The target is a C4-dicarboxylate ABC transporter from Bacteroidales, and the sequence shown may be one domain of it. The binder covers a patch with three parts. The first is a helix presenting Ser81, Lys82, Thr84, Val85, His86, Trp88 and Arg89. The second is a loop from Asn156 to Ile161, greasy at Leu159 and Ile161 and rich in exposed backbone. The third is an edge near Val78 and Glu102. The patch therefore mixes oily ground with charges and hydrogen-bonding groups.

Every pose here is modelled, and every change in binding is a computed estimate of how well the two chains fit together, not a measurement. Whether any of these designs really binds is unknown.

Target sequence: MPARVKVADILKPIDEVKTQAYFGRHLHTLGLIKWILSQIGPADVWVSSYSTSEEFLRGFRLMRDSGSISSAKMLLDVKASKKTVHLWRLMSACFDDVYLGENHSKVTLFRNVQHVVSVVTSQNQTYGSRDESTIITTEPQVFADLFNGYTSHCDNQSLRINGNYSGVTQQSARAGREPDSDLGDVRSFGY

The starting binder is a 64-residue minibinder that meets the target with two helices. On helix 1, Leu14, Leu15, Leu18, Val22 and Tyr25 cover Leu159, Ile161 and the target helix, while Glu26 forms a salt bridge with Arg89. On helix 2, Tyr44 lies against Ser81, Thr84 and Val85, and Phe55 and Leu56 cover the Ser158 region. Lys59 and Asn63 hydrogen-bond to target backbone, and Arg60 pairs with Glu102. This is the first current lead.

Starting binder sequence: MTLEELAALNARNLLRDLAEAVRRYEAAEGRGSERGMDEAVQFYEDSVERHGSPFLRLKRRLNQ

## Design 1: Ala11 to Arg

This swap on helix 1 leaves predicted affinity about where it was, so the current lead stays. Ala11 only grazes the target's Leu159. Arg11 lies along Leu159 and Ser181, hydrogen-bonds to the backbone of Ser181 and forms a salt bridge with Asp182. Meanwhile, the binder's Phe55 loses Ser158 and Lys59 loses Gln157. The new polar contacts may simply be offset by those losses.

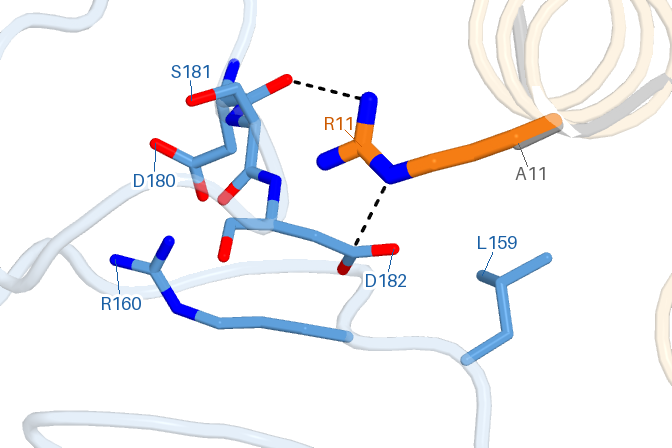
Ala11 to Arg, with the old side chain in gray, the new one in orange and the target's Leu159, Arg160, Asp180, Ser181 and Asp182 in blue. In every panel, a dashed line is a polar contact in that particular model; the description keeps to bonds found in a majority of the models.

## Design 2: Tyr25 to Arg

The design ranks far worse than the current lead, which is kept. Tyr25, on helix 1, rests on the target's Val85 and His86. With Arg25 the model settles on no reliable pose, so there are no new contacts to read. A likely reason is that a charged side chain is a poor replacement for an aromatic ring against Val85.

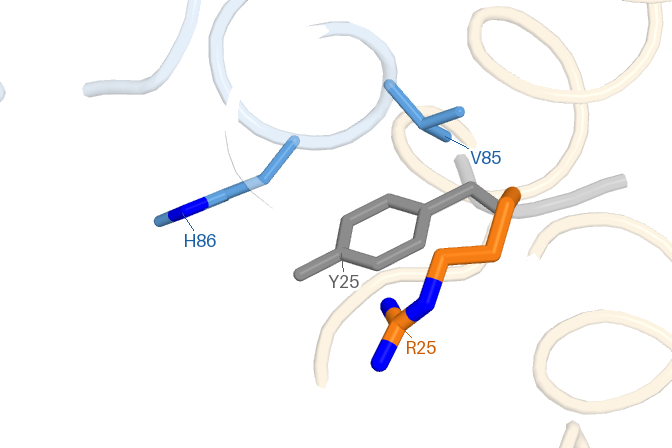
Tyr25 to Arg, laid onto the earlier design's pose, with the target's Val85 and His86.

## Design 3: Leu18 to Phe and Leu56 to Pro

Together, these swaps are predicted to destabilize the complex badly, and neither is carried forward. Phe18, on helix 1, actually touches more of the target than Leu18 did: Val85, Trp88, Ile161 and Phe189 as well as Thr84. Pro56, on helix 2, loses Val78, Glu102 and Ser158, and keeps only a slight touch on Asn156. The pose shifts, and Tyr44 comes away from Thr84. Proline fits poorly inside a helix, which may be the cause, but the pair was not separated.

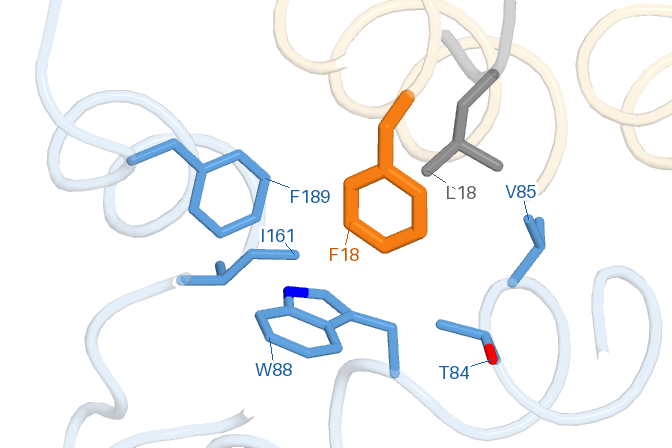
Leu18 to Phe, with the target's Thr84, Val85, Trp88, Ile161 and Phe189.

## Design 4: Tyr44 to Ser

Predicted affinity is lower, and the current lead holds. Tyr44, on helix 2, covers the target's Ser81, Thr84 and Val85, whereas Ser44 just brushes Ser81 and Val85. The pose moves, and nearby contacts go too: Leu18 with Thr84, Val41 with Val85, and Glu45 with Ser81. Serine is probably too small to fill the space the ring occupied.

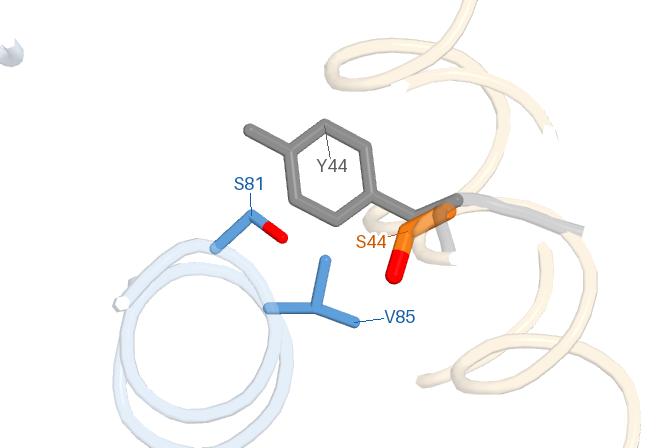
Tyr44 to Ser, with the old binder laid onto the new pose and the target's Ser81 and Val85.

## Design 5: Leu9 to Phe

This design ranks better and becomes the current lead, so Phe9 is carried forward. Residue 9 sits on helix 1, but neither the old leucine nor the new phenylalanine has a steady contact with the target. The listed contacts do not explain the gain. An effect within the binder itself is possible, though nothing here shows one.

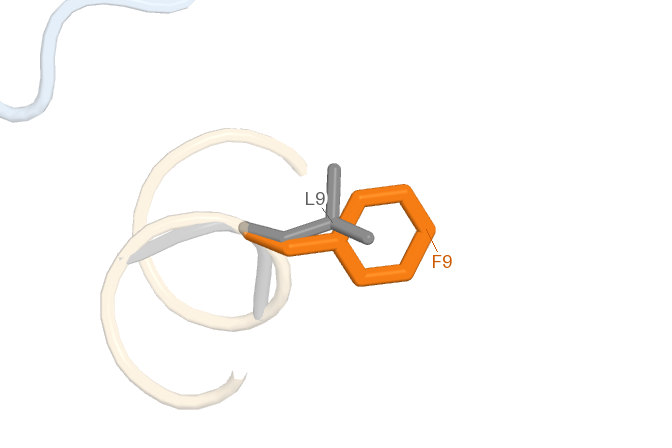
Leu9 to Phe, with the old binder laid onto the new pose and no target residue close enough to be drawn.

## Design 6: Arg12 to Ala and Tyr44 to Phe

The pair ranks level with the current lead and is not adopted. On helix 1, Arg12 lies against the target's Val186, while Ala12 scarcely reaches Ala173. On helix 2, Phe44 keeps all three of Tyr44's partners, Ser81, Thr84 and Val85. The pose shifts and Ala11 settles on Leu159. Phenylalanine is tyrosine without the hydroxyl, so the unchanged contacts at 44 suggest that the ring does most of the work there.

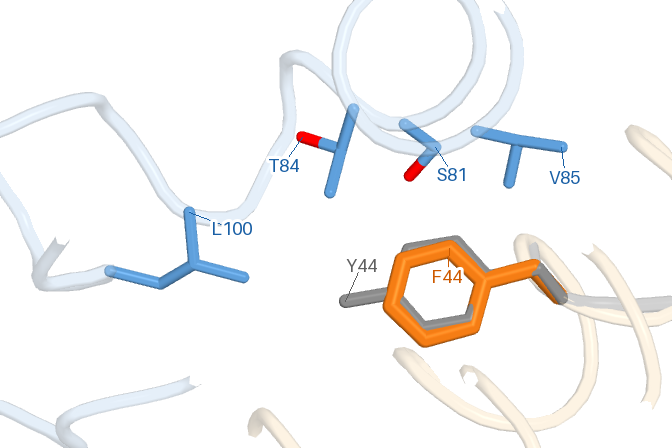
Tyr44 to Phe, with the old binder laid onto the new pose and the target's Ser81, Thr84, Val85 and Leu100.

## Design 7: Tyr44 to Gln and Lys59 to Tyr

With both swaps in place the design ranks worse, and the current lead remains. Gln44 keeps Val85 but gives up Ser81 and Thr84. Farther along helix 2, Tyr59 stays against the target's Asn156 and Gln157 and hydrogen-bonds to the backbone of Asp155. Val48 gains Val78, while Glu45 loses Ser81. The loss of the aromatic ring at 44 is the likelier culprit, but the two swaps are not tested apart.

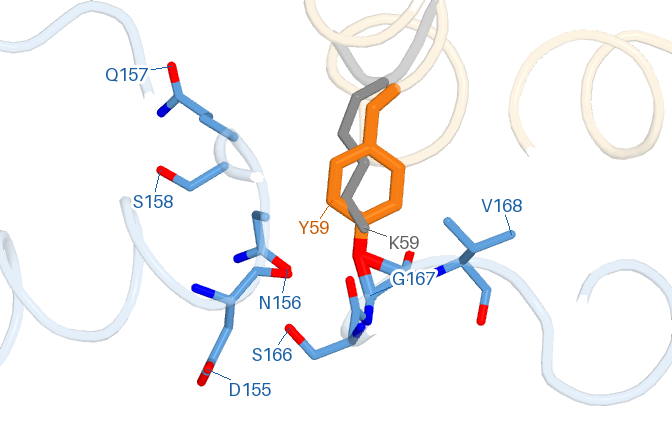
Lys59 to Tyr, with the old binder laid onto the new pose and the target's Asp155, Asn156, Gln157, Ser158, Ser166, Gly167 and Val168.

## Design 8: Leu56 to Thr

This single swap on helix 2 is predicted to destabilize the complex strongly, and it is dropped. Leu56 covers the target's Val78, Gly101, Glu102 and Ser158. Thr56 exchanges all that packing for one hydrogen bond to Glu102. The pose shifts, Arg60 loses its salt bridge with Glu102, and Asn63 lets go of Asn156. A small polar side chain probably cannot replace leucine's oily bulk here.

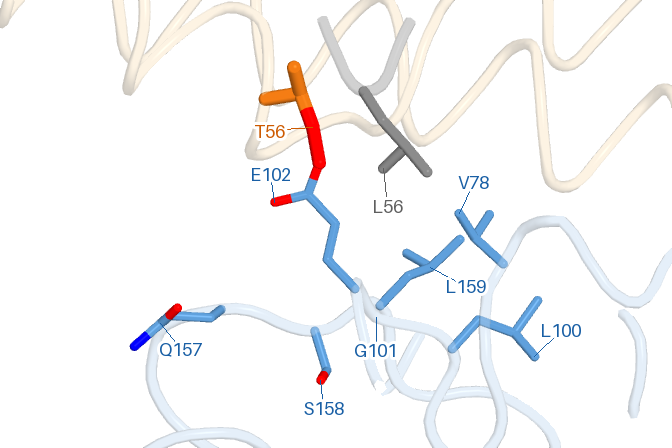
Leu56 to Thr, with the target's Val78, Leu100, Gly101, Glu102, Gln157, Ser158 and Leu159.

## Design 9: Phe55 to Tyr

Here the prediction barely moves, and the current lead is unchanged. Phe55, on helix 2, sits on the target's Ser158 and Leu159. Tyr55 stays on Leu159 and adds a hydrogen bond to the backbone of Ser158, with some shift in the pose. Both side chains offer an aromatic ring to Leu159, which may be why they come out even.

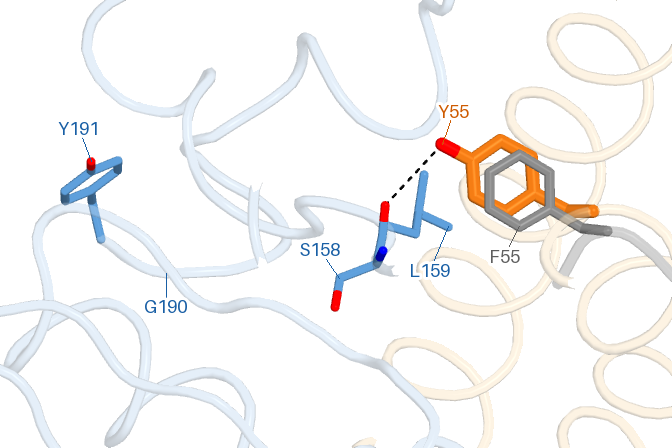
Phe55 to Tyr, with the target's Ser158, Leu159, Gly190 and Tyr191.

## Design 10: Ser53 to Asp

Predicted affinity is much the same, so the swap is not kept. Ser53, on helix 2, hardly meets the target's Lys79, while Asp53 forms a salt bridge with it. The charges match well, yet the new pairing earns no visible advantage. If it lies exposed to water, it would be expected to add little.

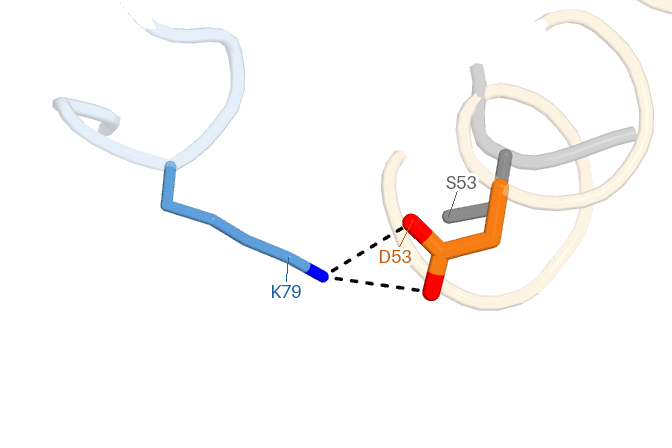
Ser53 to Asp, with the target's Lys79.

## Design 11: Ala11 to Ile

The design ranks far worse, and Ala11 stays. Ile11 packs more firmly on the target's Leu159 than alanine does, but the pose shifts, and two helix 1 neighbors pay for it: Leu15 loses Leu159 and Leu18 loses Thr84. The branched side chain may be too bulky for this spot. Arginine, level at the same position, is long and flexible enough to reach elsewhere.

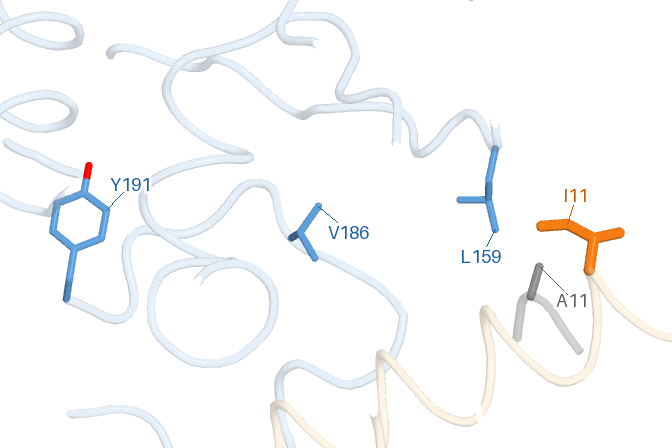
Ala11 to Ile, with the target's Leu159, Val186 and Tyr191.

## Design 12: Glu49 to Gly

Little changes in the ranking, and the current lead stands. Glu49, on helix 2, has only a marginal contact with the target's Lys79, and Gly49 has none. Elsewhere, Lys59 picks up a hydrogen bond to the backbone of Ser158. With so little contact to lose at 49, a flat result is unsurprising.

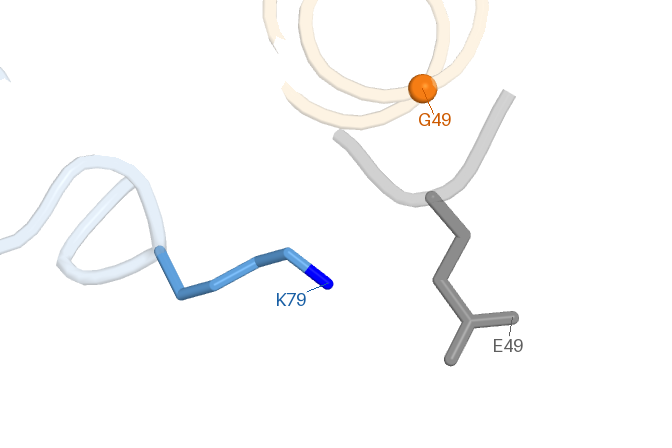
Glu49 to Gly, with the target's Lys79.

## Design 13: Phe55 to Leu and Leu56 to Ile

These neighboring swaps on helix 2 rank about even with the current lead and are not carried forward. Leu55 keeps the target's Leu159 but drops Ser158. Ile56 holds Val78, Gly101 and Glu102, and also drops Ser158. Lys59 gains a hydrogen bond to the backbone of Ser158, and Arg60 gains one to Gln157. Both new side chains are still oily and fairly large, which probably preserves the packing.

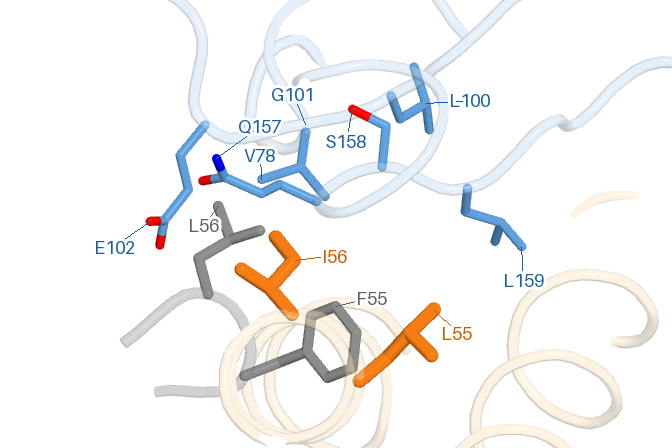
Phe55 to Leu and Leu56 to Ile, with the target's Val78, Leu100, Gly101, Glu102, Gln157, Ser158 and Leu159.

## Design 14: Leu14 to Phe and Tyr44 to Phe

The pair is predicted to stabilize the complex, and both swaps pass into the new current lead. On helix 1, Leu14 touches the target's Leu159, while Phe14 covers Leu159 and Leu100. Phe44 again keeps Ser81, Thr84 and Val85. Ala11 gains Leu159 and Lys59 gains the backbone of Ser158, while Leu18 gives up Thr84. The larger ring at 14 may help by covering more oily surface, but the swaps arrive together, so the credit is unassigned.

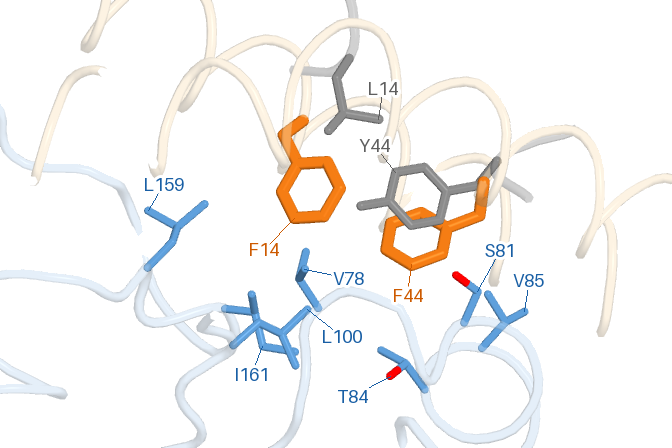
Leu14 to Phe and Tyr44 to Phe, with the target's Val78, Ser81, Thr84, Val85, Leu100, Leu159 and Ile161.

## Design 15: Phe44 to Gly

Predicted affinity falls steeply, and Phe44 is retained. Gly44 has no side chain to set against Thr84 or Val85 and merely skims Ser81. The pose shifts. Ala11 loses Leu159, Glu45 loses Ser81, and Lys59 loses its hydrogen bond to the backbone of Asp155, although Leu56 gains Glu102. Removing the whole ring likely leaves a gap over the target helix.

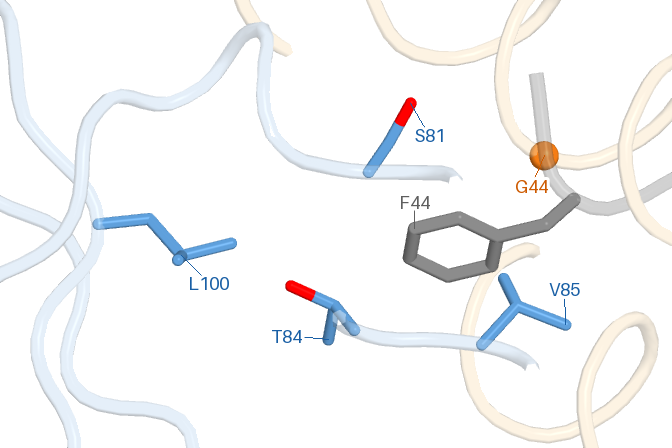
Phe44 to Gly, with the target's Ser81, Thr84, Val85 and Leu100.

## Design 16: Arg12 to Asp

The ranking hardly changes, and the swap is left out. In the current lead, Arg12 on helix 1 has no steady contact with the target, and neither does Asp12. Even a reversal of charge seems to matter little where nothing is touched.

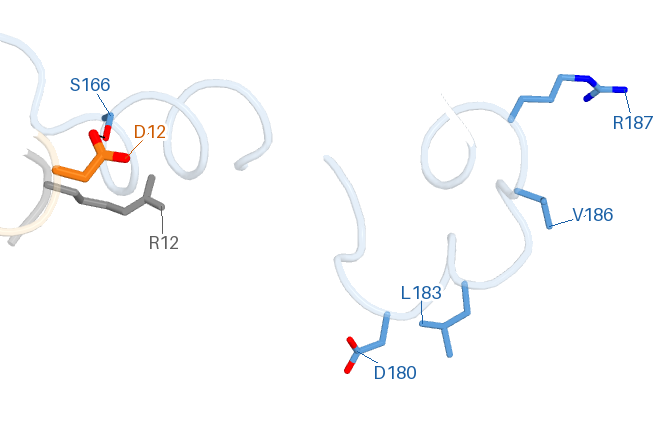
Arg12 to Asp, with the target's Ser166, Asp180, Leu183, Val186 and Arg187.

## Design 17: Met1 to Leu and Phe44 to Val

This combination ranks far worse, and the current lead is kept. Residue 1, in the loop before helix 1, has no steady target contact either way. On helix 2, Val44 keeps Ser81 and Val85 but loses Thr84. The pose shifts: Ala11 leaves Leu159, and both Ala21 and Val41 leave Val85, while Leu18 gains Thr84. Valine is oily but smaller than phenylalanine, which may explain the drop, though the pair is not split.

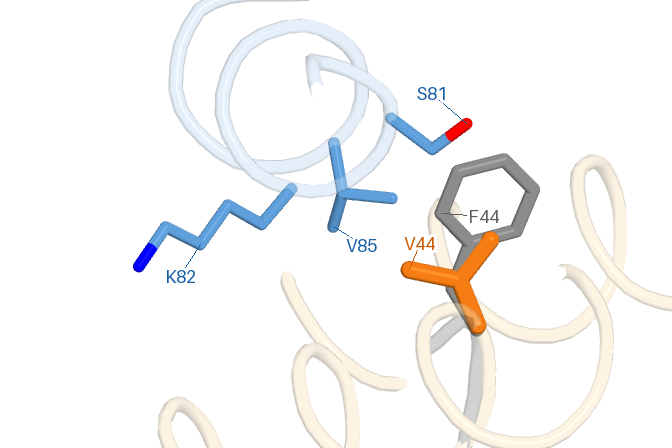
Phe44 to Val, with the old binder laid onto the new pose and the target's Ser81, Lys82 and Val85.

## Design 18: Ala8 to Asp

The design ranks better, and Asp8 joins the current lead. Ala8, on helix 1, rests on the target's Tyr165. Asp8 keeps that contact and adds hydrogen bonds to Tyr165 and to the backbone of Val168. Around it, Glu4 and Ala7 now reach Val168, and Arg12 reaches Tyr165. A small acidic side chain probably suits the hydrogen-bonding groups here.

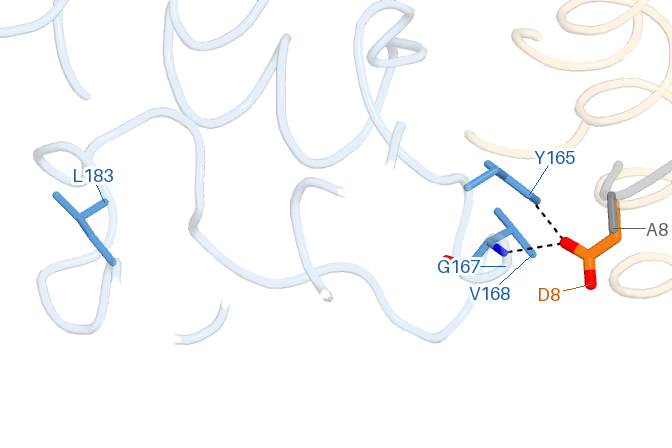
Ala8 to Asp, with the target's Tyr165, Gly167, Val168 and Leu183.

## The best design

The last current lead is the best overall. It carries Ala8 to Asp, Leu9 to Phe, Leu14 to Phe and Tyr44 to Phe, and it ranks far better than the starting binder, with a confidently predicted interface.

Final binder sequence: MTLEELADFNARNFLRDLAEAVRRYEAAEGRGSERGMDEAVQFFEDSVERHGSPFLRLKRRLNQ

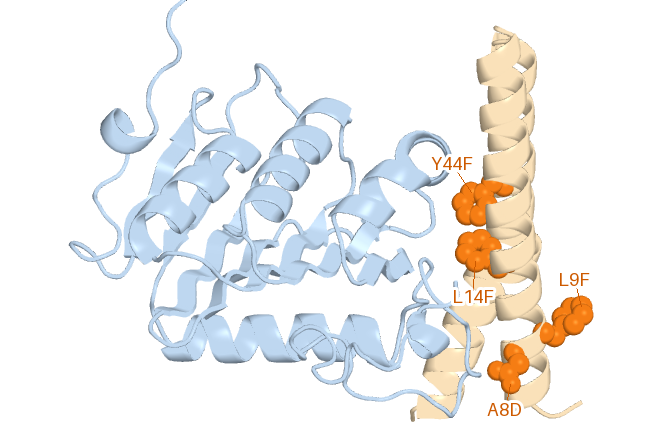
The whole final complex, with the target in pale blue, the binder in pale orange and the side chains that differ from the start as orange spheres.

## What this target wants from a binder

The predictions favor an aromatic ring at position 44, over the target's Ser81, Thr84 and Val85. Phenylalanine and tyrosine both keep those contacts, while every design with serine, glycine, glutamine or valine there ranks lower, the last two alongside a second swap. Tyr25, over Val85 and His86, also looks important, and arginine is a poor substitute.

Position 56 wants an oily side chain against Val78 and Gly101. Leucine serves well and isoleucine appears tolerated, while threonine costs a great deal and proline appears only in a failing pair. Position 55 is more forgiving: phenylalanine and tyrosine are level, as is leucine when paired with Ile56. Phenylalanine at 14 is favored for reaching Leu100 and Leu159, with the caution that it arrives alongside Phe44.

At position 8, aspartate suits Tyr165 and the backbone of Val168. Phe9 also helps, for reasons the contacts do not reveal. Position 11 is best left small: isoleucine is costly there, and arginine brings no gain. Positions 12, 49 and 53 seem to matter little, even when a swap adds a salt bridge.

The thing to avoid is trading oily packing at the center for small or polar side chains. A new contact is no guarantee either, since several designs gain one and rank no better.